# Reshaping a nanobody against a glyoxalase-like bacterial enzyme

The surface covered by this nanobody consisted of two helical stretches and their neighbouring loops, where charged side chains lay among hydrophobic ones. It belonged to a bacterial enzyme of the catechol 2,3-dioxygenase-like lactoylglutathione lyase family.

Target sequence: MKLARVILFTGQIEAMSKFYGDVLGLKKIVTNETGWQEFAAGGARIALHSGPSSPGRKGPKIVFHAKDVAALRETLVARGASFGKVRQGEMFCLCDGKDPDGNPIQLSDR

Starting nanobody: DVQLVESGGGLVQPGGSLRLSCAASGFTFSKYIMSWFRQAPGKEREFIGAIFWDPSVAYYAVSEKGRFTISRDNSKNTLYLQMNSLRPEDTAVYYCAAYLPPKGGYDPSSTVYWGQGTLVTVSS

Co-folded model of the target and the binder:
Amino acid sequence: MKLARVILFTGQIEAMSKFYGDVLGLKKIVTNETGWQEFAAGGARIALHSGPSSPGRKGPKIVFHAKDVAALRETLVARGASFGKVRQGEMFCLCDGKDPDGNPIQLSDR
Amino acid sequence: DVQLVESGGGLVQPGGSLRLSCAASGFTFSKYIMSWFRQAPGKEREFIGAIFWDPSVAYYAVSEKGRFTISRDNSKNTLYLQMNSLRPEDTAVYYCAAYLPPKGGYDPSSTVYWGQGTLVTVSS
């Protein structure tokens, strides 16, 4: 069994699509479906579906792997991503953020 | 020469409103994502919101609670930030920024241009 996709319902699909595509830099997967957009995220996909959004306060959290969390954070924040401070643990670094709908996202080197 | 020049900052009382402008030159304004940031004394620069080349497509940091509105006029190469119900914690230097996404997706060498900033002080 493999994770095929995570689906985010959104009332602002154009802004969310530009965030995941243009700000985060995920490759857009061309579809001809109104109210649907997919992005490549390694072996799985992030999909946007038109509809009322229901962001969780603490989860689910979408985590993107980054070799250099601090450097990627600086780049993405300058492009208009909302990420907090880098947190350095013993075994890994991470920083938490949110997409335009308020869904939790994270950069992590693990 | 790429230039972003913020204006409209100043002293305002709590509960007041202020409109900031960012005049852009030296690039094709209508193709860039435009953003507002602020930096309070002793704090890191904080994202406020962004607006895409289509002026109807904008988003905001969740913490702003709808008090701020970003707009742009592509015919005047100007970005705006309308700030309402101002509070003392909104005191900061406000910056605009411009970013052109690369067509092939992520490019770490892509340049973000920054303005010099305009000071907003919210105080009695």
């Amino acid at each position: 069994m493999k994770l095929a996709r995570v689906i985010l319902f959104t009332g602002q699909i154009e802004a969310m699509s530009k965030f995941y595509g243009d700000v985060l830099g995920l490759k857009k997967i061309v579809t001809n479906e109104t109210g649907w957009q997919e992005f490549a995220a390694g072996g799985a996909r992030i999909a946007l579906h038109s509809g009322p959004s229901s962001p969780g306060r603490k989860g689910p959290k979408i985590v993107f792997h980054a070799k250099d969390v601090a450097a990627l954070r600086e780049t993405l924040v300058a492009r208009g991503a909302s990420f907090g401070k880098v947190r350095q643990g013993e075994m890994f670094c991470l920083c938490d953020g949110k997409d335009p709908d308020g869904n939790p996202i994270q950069l992590s080197d693990r | 020469d790429v230039q972003l020049v913020e204006s409209g900052g100043g002293l305002v009382q709590p509960g007041g409103s202020l409109r900031l402008s960012c005049a852009a030159s030296g690039f094709t304004f209508s193709k860039y994502i435009m953003s507002w940031f602020r930096q309070a004394p002793g704090k890191e620069r904080e994202f406020i919101g962004a607006i895409f080349w289509d002026p109807s497509v904008a988003y905001y940091a969740v913490s702003e609670k709808g008090r701020f509105t970003i707009s742009r006029d592509n015919s005047k190469n100007t970005l705006y930030l309308q700030m309402n119900s101002l509070r003392p914690e909104d005191t900061a230097v406000y910056y605009c920024a411009a970013y052109l996404p690369p067509k092939g997706g992520y490019d770490p060498s892509s340049t973000v241009y920054w303005g010099q900033g305009t000071l907003v002080t919210v105080s009695s």

Residues are numbered sequentially along each chain, not by an antibody scheme. The binder's CDR2 lay against the target's Glu14, Ala15, Lys18 and Phe19, while CDR3 reached the target's Asp22 and Arg79. The framework covered the target's Val77 and Ala78 and formed a salt bridge with its Arg73.

All structures and binding effects here are computed estimates that only experiments could confirm. Each mutant was built from and compared with the parent sequence, meaning the best design up to that point.

## 1. M34L/S109D

Neither Met34 in CDR1 nor Ser109 in CDR3 had a steady contact with the target. The mutant was predicted to bind more weakly, and the parent sequence was kept. It could not be placed reliably on the target, so contacts did not explain the loss. Binder position 34 usually points into the nanobody core, where leucine may have unsettled the loops.

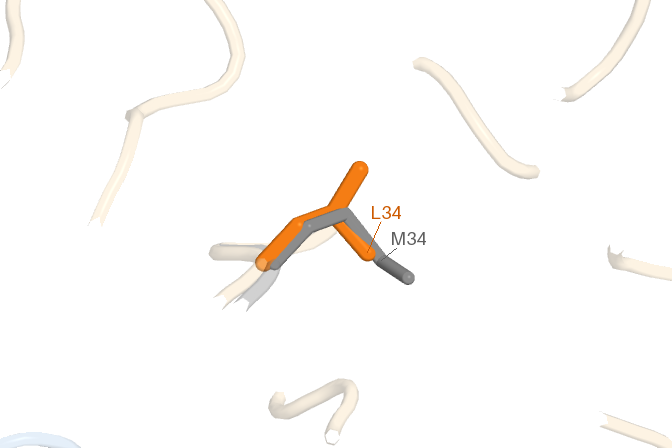
M34L is shown with the old side chain gray and the new one orange; target residues, blue in close-ups, are too distant to appear here. Only one of the repeated predictions is pictured each time, with dashes for its possible hydrogen bonds; the discussion ignores those that don't recur across predictions.

## 2. Y106V/V112L

In CDR3, Tyr106 rested against the target's Gly25 and Arg79, and Val112 against its Ala78. Predicted affinity was lower, and both swaps were dropped. The new contacts were uncertain. Valine may have lacked the reach of the tyrosine ring, or leucine may have crowded the target's Ala78.

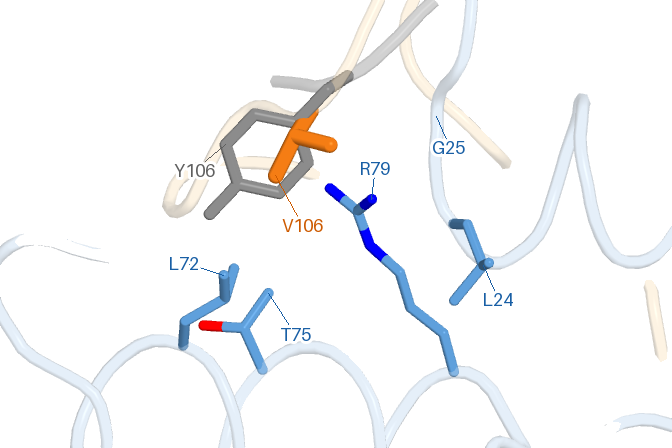
Y106V is shown with the target's Gly25, Leu72 and Arg79.

## 3. W53P/S109D

Trp53 in CDR2 leaned on the target's Lys18, whereas Ser109 in CDR3 had no lasting partner. This mutant was predicted to bind better and became the parent sequence. Neither new residue touched the target steadily, leaving the gain unexplained by direct contacts. Proline restricts the backbone and may have held CDR2 in a useful shape. S109D had now appeared in both a loss and a gain, so its own effect remained unknown.

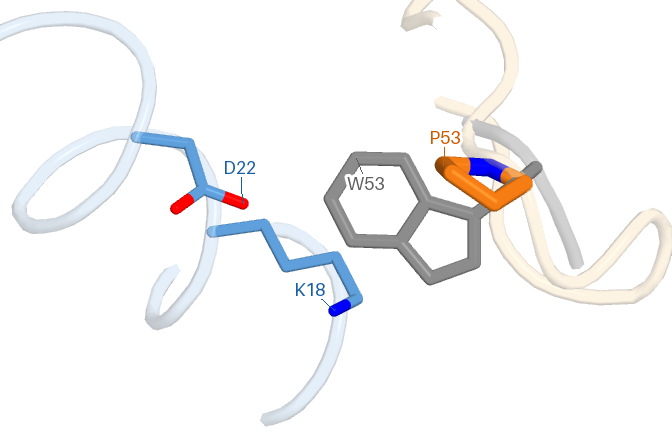
W53P is shown with the target's Lys18 and Asp22.

## 4. V57W/Y99E

Val57 in CDR2 sat against the target's Glu14, Ala15 and Lys18. Tyr99 in CDR3 lay along the target's Arg79 and hydrogen-bonded to it. The mutant was expected to be a much weaker binder and was set aside. No dependable binding arrangement emerged. Tryptophan was perhaps too bulky against the helix, and glutamate, although opposite in charge to arginine, lacked tyrosine's flat surface.

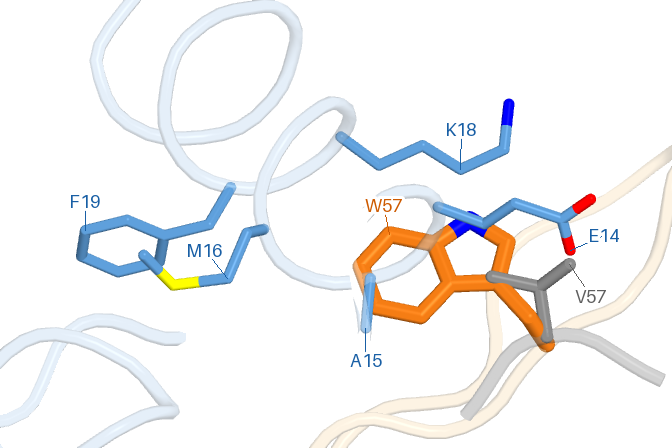
V57W is overlaid on the parent's pose beside the target's Glu14, Ala15 and Lys18.

## 5. Y99I/P101D

Both swaps fell in CDR3, where Tyr99 engaged the target's Arg79 and Pro101 touched its Asp22. Predicted affinity was far lower, so the parent sequence stayed. The mutant's position was unresolved, but isoleucine's side chain cannot hydrogen-bond, and the new aspartate may have been repelled by the target's Asp22.

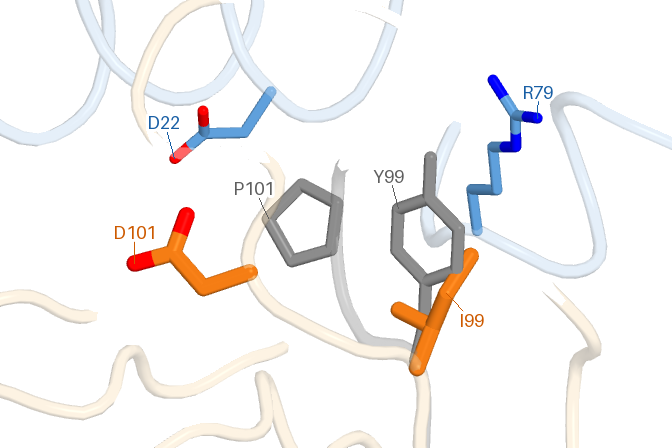
Y99I/P101D is overlaid on the parent's pose with the target's Asp22 and Arg79.

## 6. V57A/Y59N

In CDR2, Val57 met the target's Glu14, Ala15 and Lys18, while Tyr59 contacted its Phe19 and Pro100 and hydrogen-bonded to its Gly80 backbone. The mutant was predicted to bind far worse and was discarded. Its contacts could not be assigned. Shrinking both side chains probably removed much of the nonpolar surface that CDR2 buried.

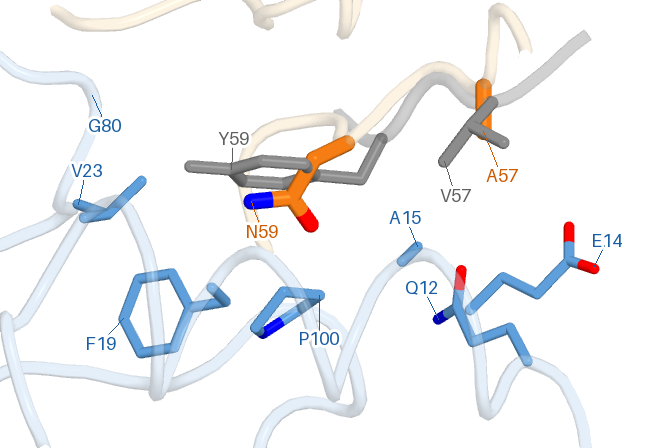
V57A/Y59N is overlaid on the parent's pose near the target's Ala15, Phe19, Gly80 and Pro100.

## 7. Y99D/Y106H

The CDR3 residues Tyr99 and Tyr106 both touched the target's Arg79, with Tyr99 adding a hydrogen bond. With both replaced, the nanobody was predicted to bind much more weakly, and neither swap was kept. The modelled complex was unreliable. A short carboxylate and a smaller, more polar ring may have left the arginine poorly covered.

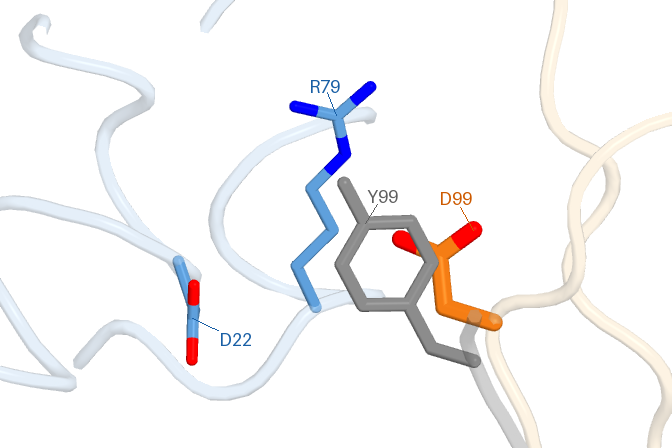
Y99D is overlaid on the parent's pose with the target's Asp22 and Arg79.

## 8. A58Y/Y59F

Ala58 in CDR2 only grazed the target's Ala15. Its neighbour Tyr59 lay against the target's Phe19 and Pro100, with a hydrogen bond to the Gly80 backbone. The mutant was predicted to bind far more tightly and became the parent sequence, retaining W53P/S109D.

The binder's Phe59 gave up the hydrogen bond, kept both ring contacts and added the target's Val23, while Tyr58 still only brushed Ala15. In CDR3, Tyr99's hydrogen bond shifted to the backbone of the target's Arg79, and Pro102 came against its Asp22. Losing the hydroxyl plausibly let the ring settle into a hydrophobic patch, although the two swaps were never tested separately.

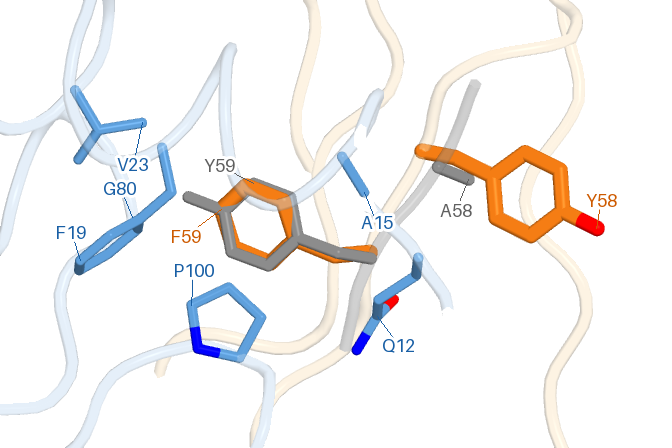
A58Y/Y59F is shown with the target's Ala15, Phe19, Val23, Gly80 and Pro100.

## 9. Y99E/P102R

Within CDR3, Tyr99 now lay on the target's Arg79 and bonded to its backbone, and Pro102 touched the target's Asp22. Predicted affinity was far lower, leaving the parent sequence unchanged. No clear interface was obtained. Each new charge complemented a nearby target residue, but any attraction apparently could not make up for lost packing or loop rigidity.

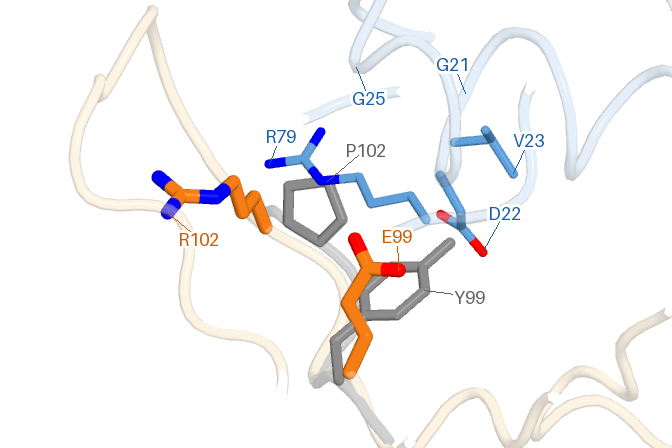
Y99E/P102R is overlaid on the parent's pose near the target's Asp22 and Arg79.

## 10. F52A/V57H

Phe52 in CDR2 spanned the target's Lys18 and Asp22, and Val57 met Glu14, Ala15 and Lys18 on the same target helix. This mutant was expected to be a far weaker binder and was dropped. Where it would sit was unclear. Alanine probably left a gap, and histidine may have fitted poorly in a space suited to valine.

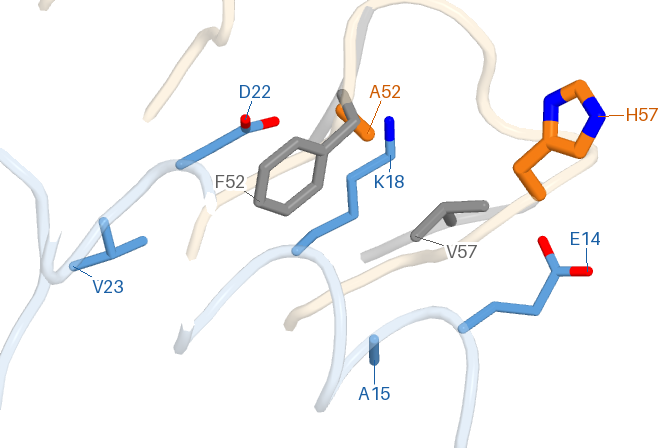
F52A/V57H is overlaid on the parent's pose beside the target's Glu14, Ala15, Lys18 and Asp22.

## 11. V57H/F59E

In CDR2, Val57 bordered the target's Glu14, Ala15 and Lys18, and Phe59 nestled among its Phe19, Val23 and Pro100. The mutant was predicted to bind much worse and was not carried forward. Its placement was too doubtful to read contacts from. Burying glutamate among nonpolar groups would be costly, though histidine may have shared the blame.

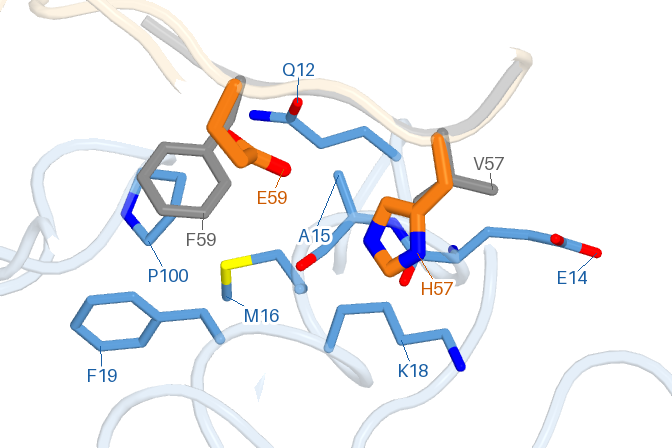
V57H/F59E is overlaid on the parent's pose with the target's Ala15, Lys18, Phe19 and Pro100.

## 12. Y99L/G104S

Tyr99 held the target's Arg79, while Gly104, further along CDR3, skimmed the target's Lys27. The parent sequence was kept because the mutant's predicted affinity was far lower. No trustworthy pose was found. Leucine offered hydrophobic bulk without a ring or hydroxyl, and serine may have hindered a turn that relied on glycine's flexibility.

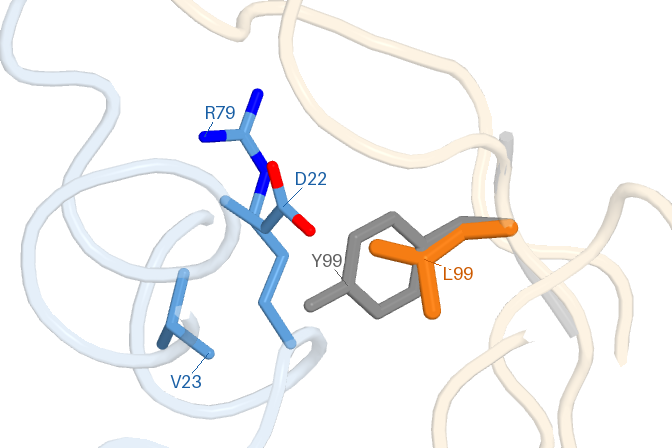
Y99L is overlaid on the parent's pose near the target's Asp22, Val23 and Arg79.

## 13. Y99D/G104Q

The same CDR3 pair changed again: Tyr99, against the target's Arg79, and Gly104, at the fringe of its Lys27. The mutant was predicted to bind far more weakly and was set aside. Its interface remained undefined. Aspartate was probably too short to replace tyrosine's contacts, and glutamine may have strained the loop.

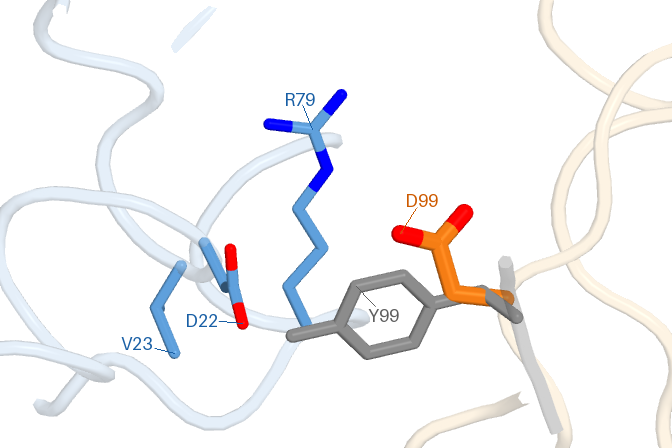
Y99D is overlaid on the parent's pose beside the target's Asp22, Val23 and Arg79.

## 14. G104E/V112R

In CDR3, Gly104 made only glancing contact with the target's Lys27, and Val112 rested on its Ala78. A much weaker binder was expected from these swaps, so neither was retained. The mutant had no well-defined position. Arginine may have been too large, or repelled by the target's nearby Arg79, and losing glycine could also have mattered.

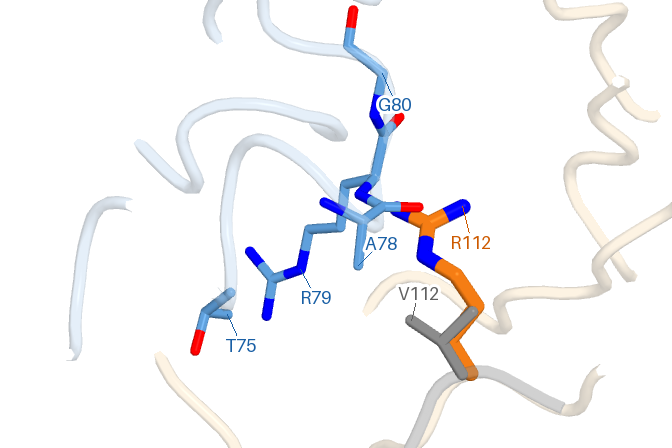
V112R is overlaid on the parent's pose with the target's Thr75, Ala78 and Arg79.

## 15. Y99G/P102N

The binder's Tyr99 and Pro102 linked CDR3 to the target's Arg79 and Asp22, respectively. This mutant was predicted to bind far worse, and the parent sequence stood. New contacts could not be established. Glycine removed a whole side chain, and both swaps probably loosened the loop, making it costlier to order on binding.

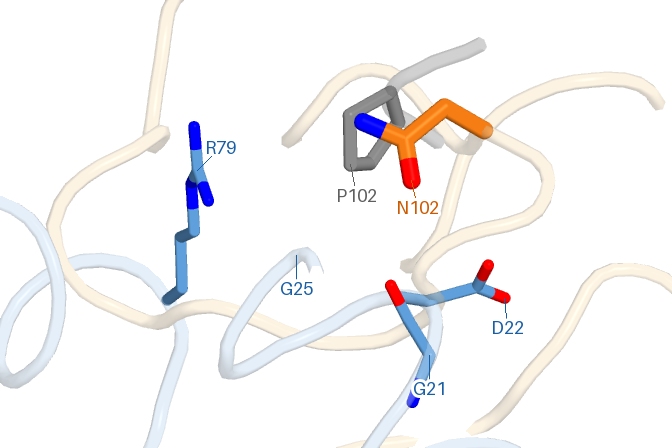
P102N is overlaid on the parent's pose near the target's Gly21, Asp22, Gly25 and Arg79.

## 16. F52Y/Y106L

Phe52 in CDR2 covered the target's Lys18 and Asp22, and Tyr106 in CDR3 by now touched its Leu72. Predicted affinity was much lower, and the swaps were discarded. The binding geometry was uncertain. The added hydroxyl may have lacked room beside the helix, or leucine may have been a poor substitute for the aromatic ring.

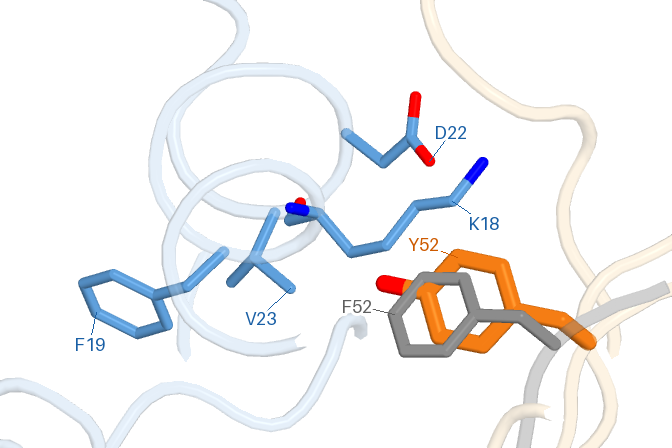
F52Y is shown with the target's Lys18, Phe19, Asp22 and Val23.

## 17. I33A/Y99F

Ile33 in CDR1 contacted the target's Asp22, while Tyr99 in CDR3 lay against its Arg79 and bonded to that residue's backbone. The mutant was predicted to bind much more weakly and was dropped. No convincing complex was obtained. Phenylalanine kept the ring, so the missing hydroxyl may have mattered, but a gap left by alanine could equally explain the loss.

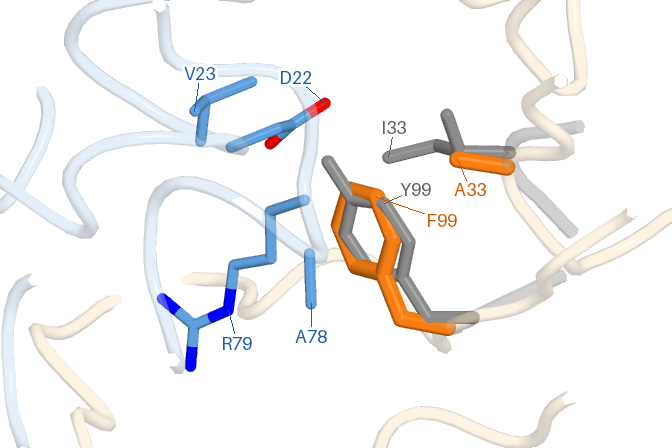
I33A/Y99F is shown with the target's Asp22, Val23, Ala78 and Arg79.

## 18. Y99Q/P108W

In CDR3, Tyr99 engaged the target's Arg79, whereas Pro108 had no persistent target contact. This mutant was expected to be a far weaker binder, so the parent sequence was retained. Its orientation could not be settled. Glutamine can hydrogen-bond but lacks tyrosine's reach and flat ring, and replacing proline with tryptophan may have reshaped the loop.

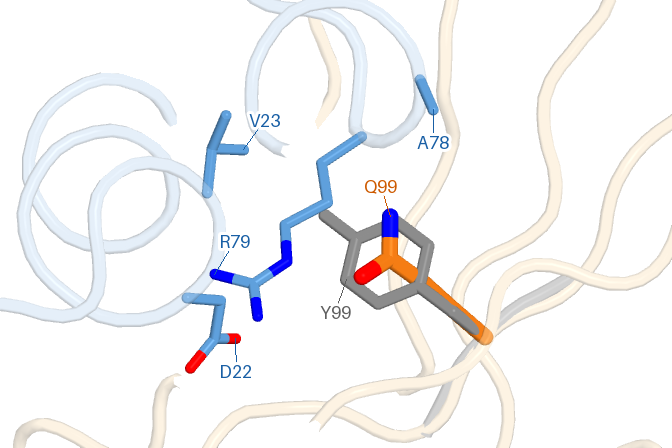
Y99Q is overlaid on the parent's pose beside the target's Asp22, Val23, Ala78 and Arg79.

## The resulting design and what the target wants

The best design carried W53P/A58Y/Y59F/S109D and was predicted to bind far better than the starting nanobody, with a confidently modelled interface.

Final sequence: DVQLVESGGGLVQPGGSLRLSCAASGFTFSKYIMSWFRQAPGKEREFIGAIFPDPSVYFYAVSEKGRFTISRDNSKNTLYLQMNSLRPEDTAVYYCAAYLPPKGGYDPDSTVYWGQGTLVTVSS

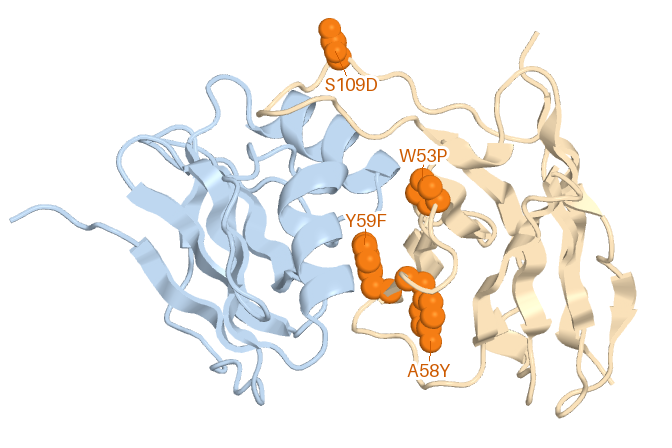
The whole final complex is shown with the target pale blue, the binder pale orange and side chains that differ from the start as orange spheres.

In CDR2, the predictions favored a nonpolar aromatic ring at position 59, facing the target's Phe19, Val23 and Pro100, with the binder's Phe52 and compact Val57 along the adjoining helix. Phe59 arrived with Tyr58, and Pro53 with Asp109, so the credit belonged to those pairs.

In CDR3, they favored Tyr99, which gave the target's Arg79 both a ring and a hydrogen bond. Every mutant that replaced it had far lower predicted affinity, although each carried a second swap. The preferred loop also kept Pro101 and Pro102 beside the target's Asp22, along with flexible Gly104, aromatic Tyr106 and small, hydrophobic Val112. The framework went untested, but its Phe37, Phe47 and Trp114 covered the target's Val77, Ala78 and Gly80, and its Glu44 paired with the target's Arg73.

The predictions disfavored mutants that trimmed the central aromatic side chains, enlarged the contacting valines, replaced those CDR3 prolines or Gly104, or put charges at packing positions. Despite this surface's many charges, they favored covering it with closely fitting rings and nonpolar side chains.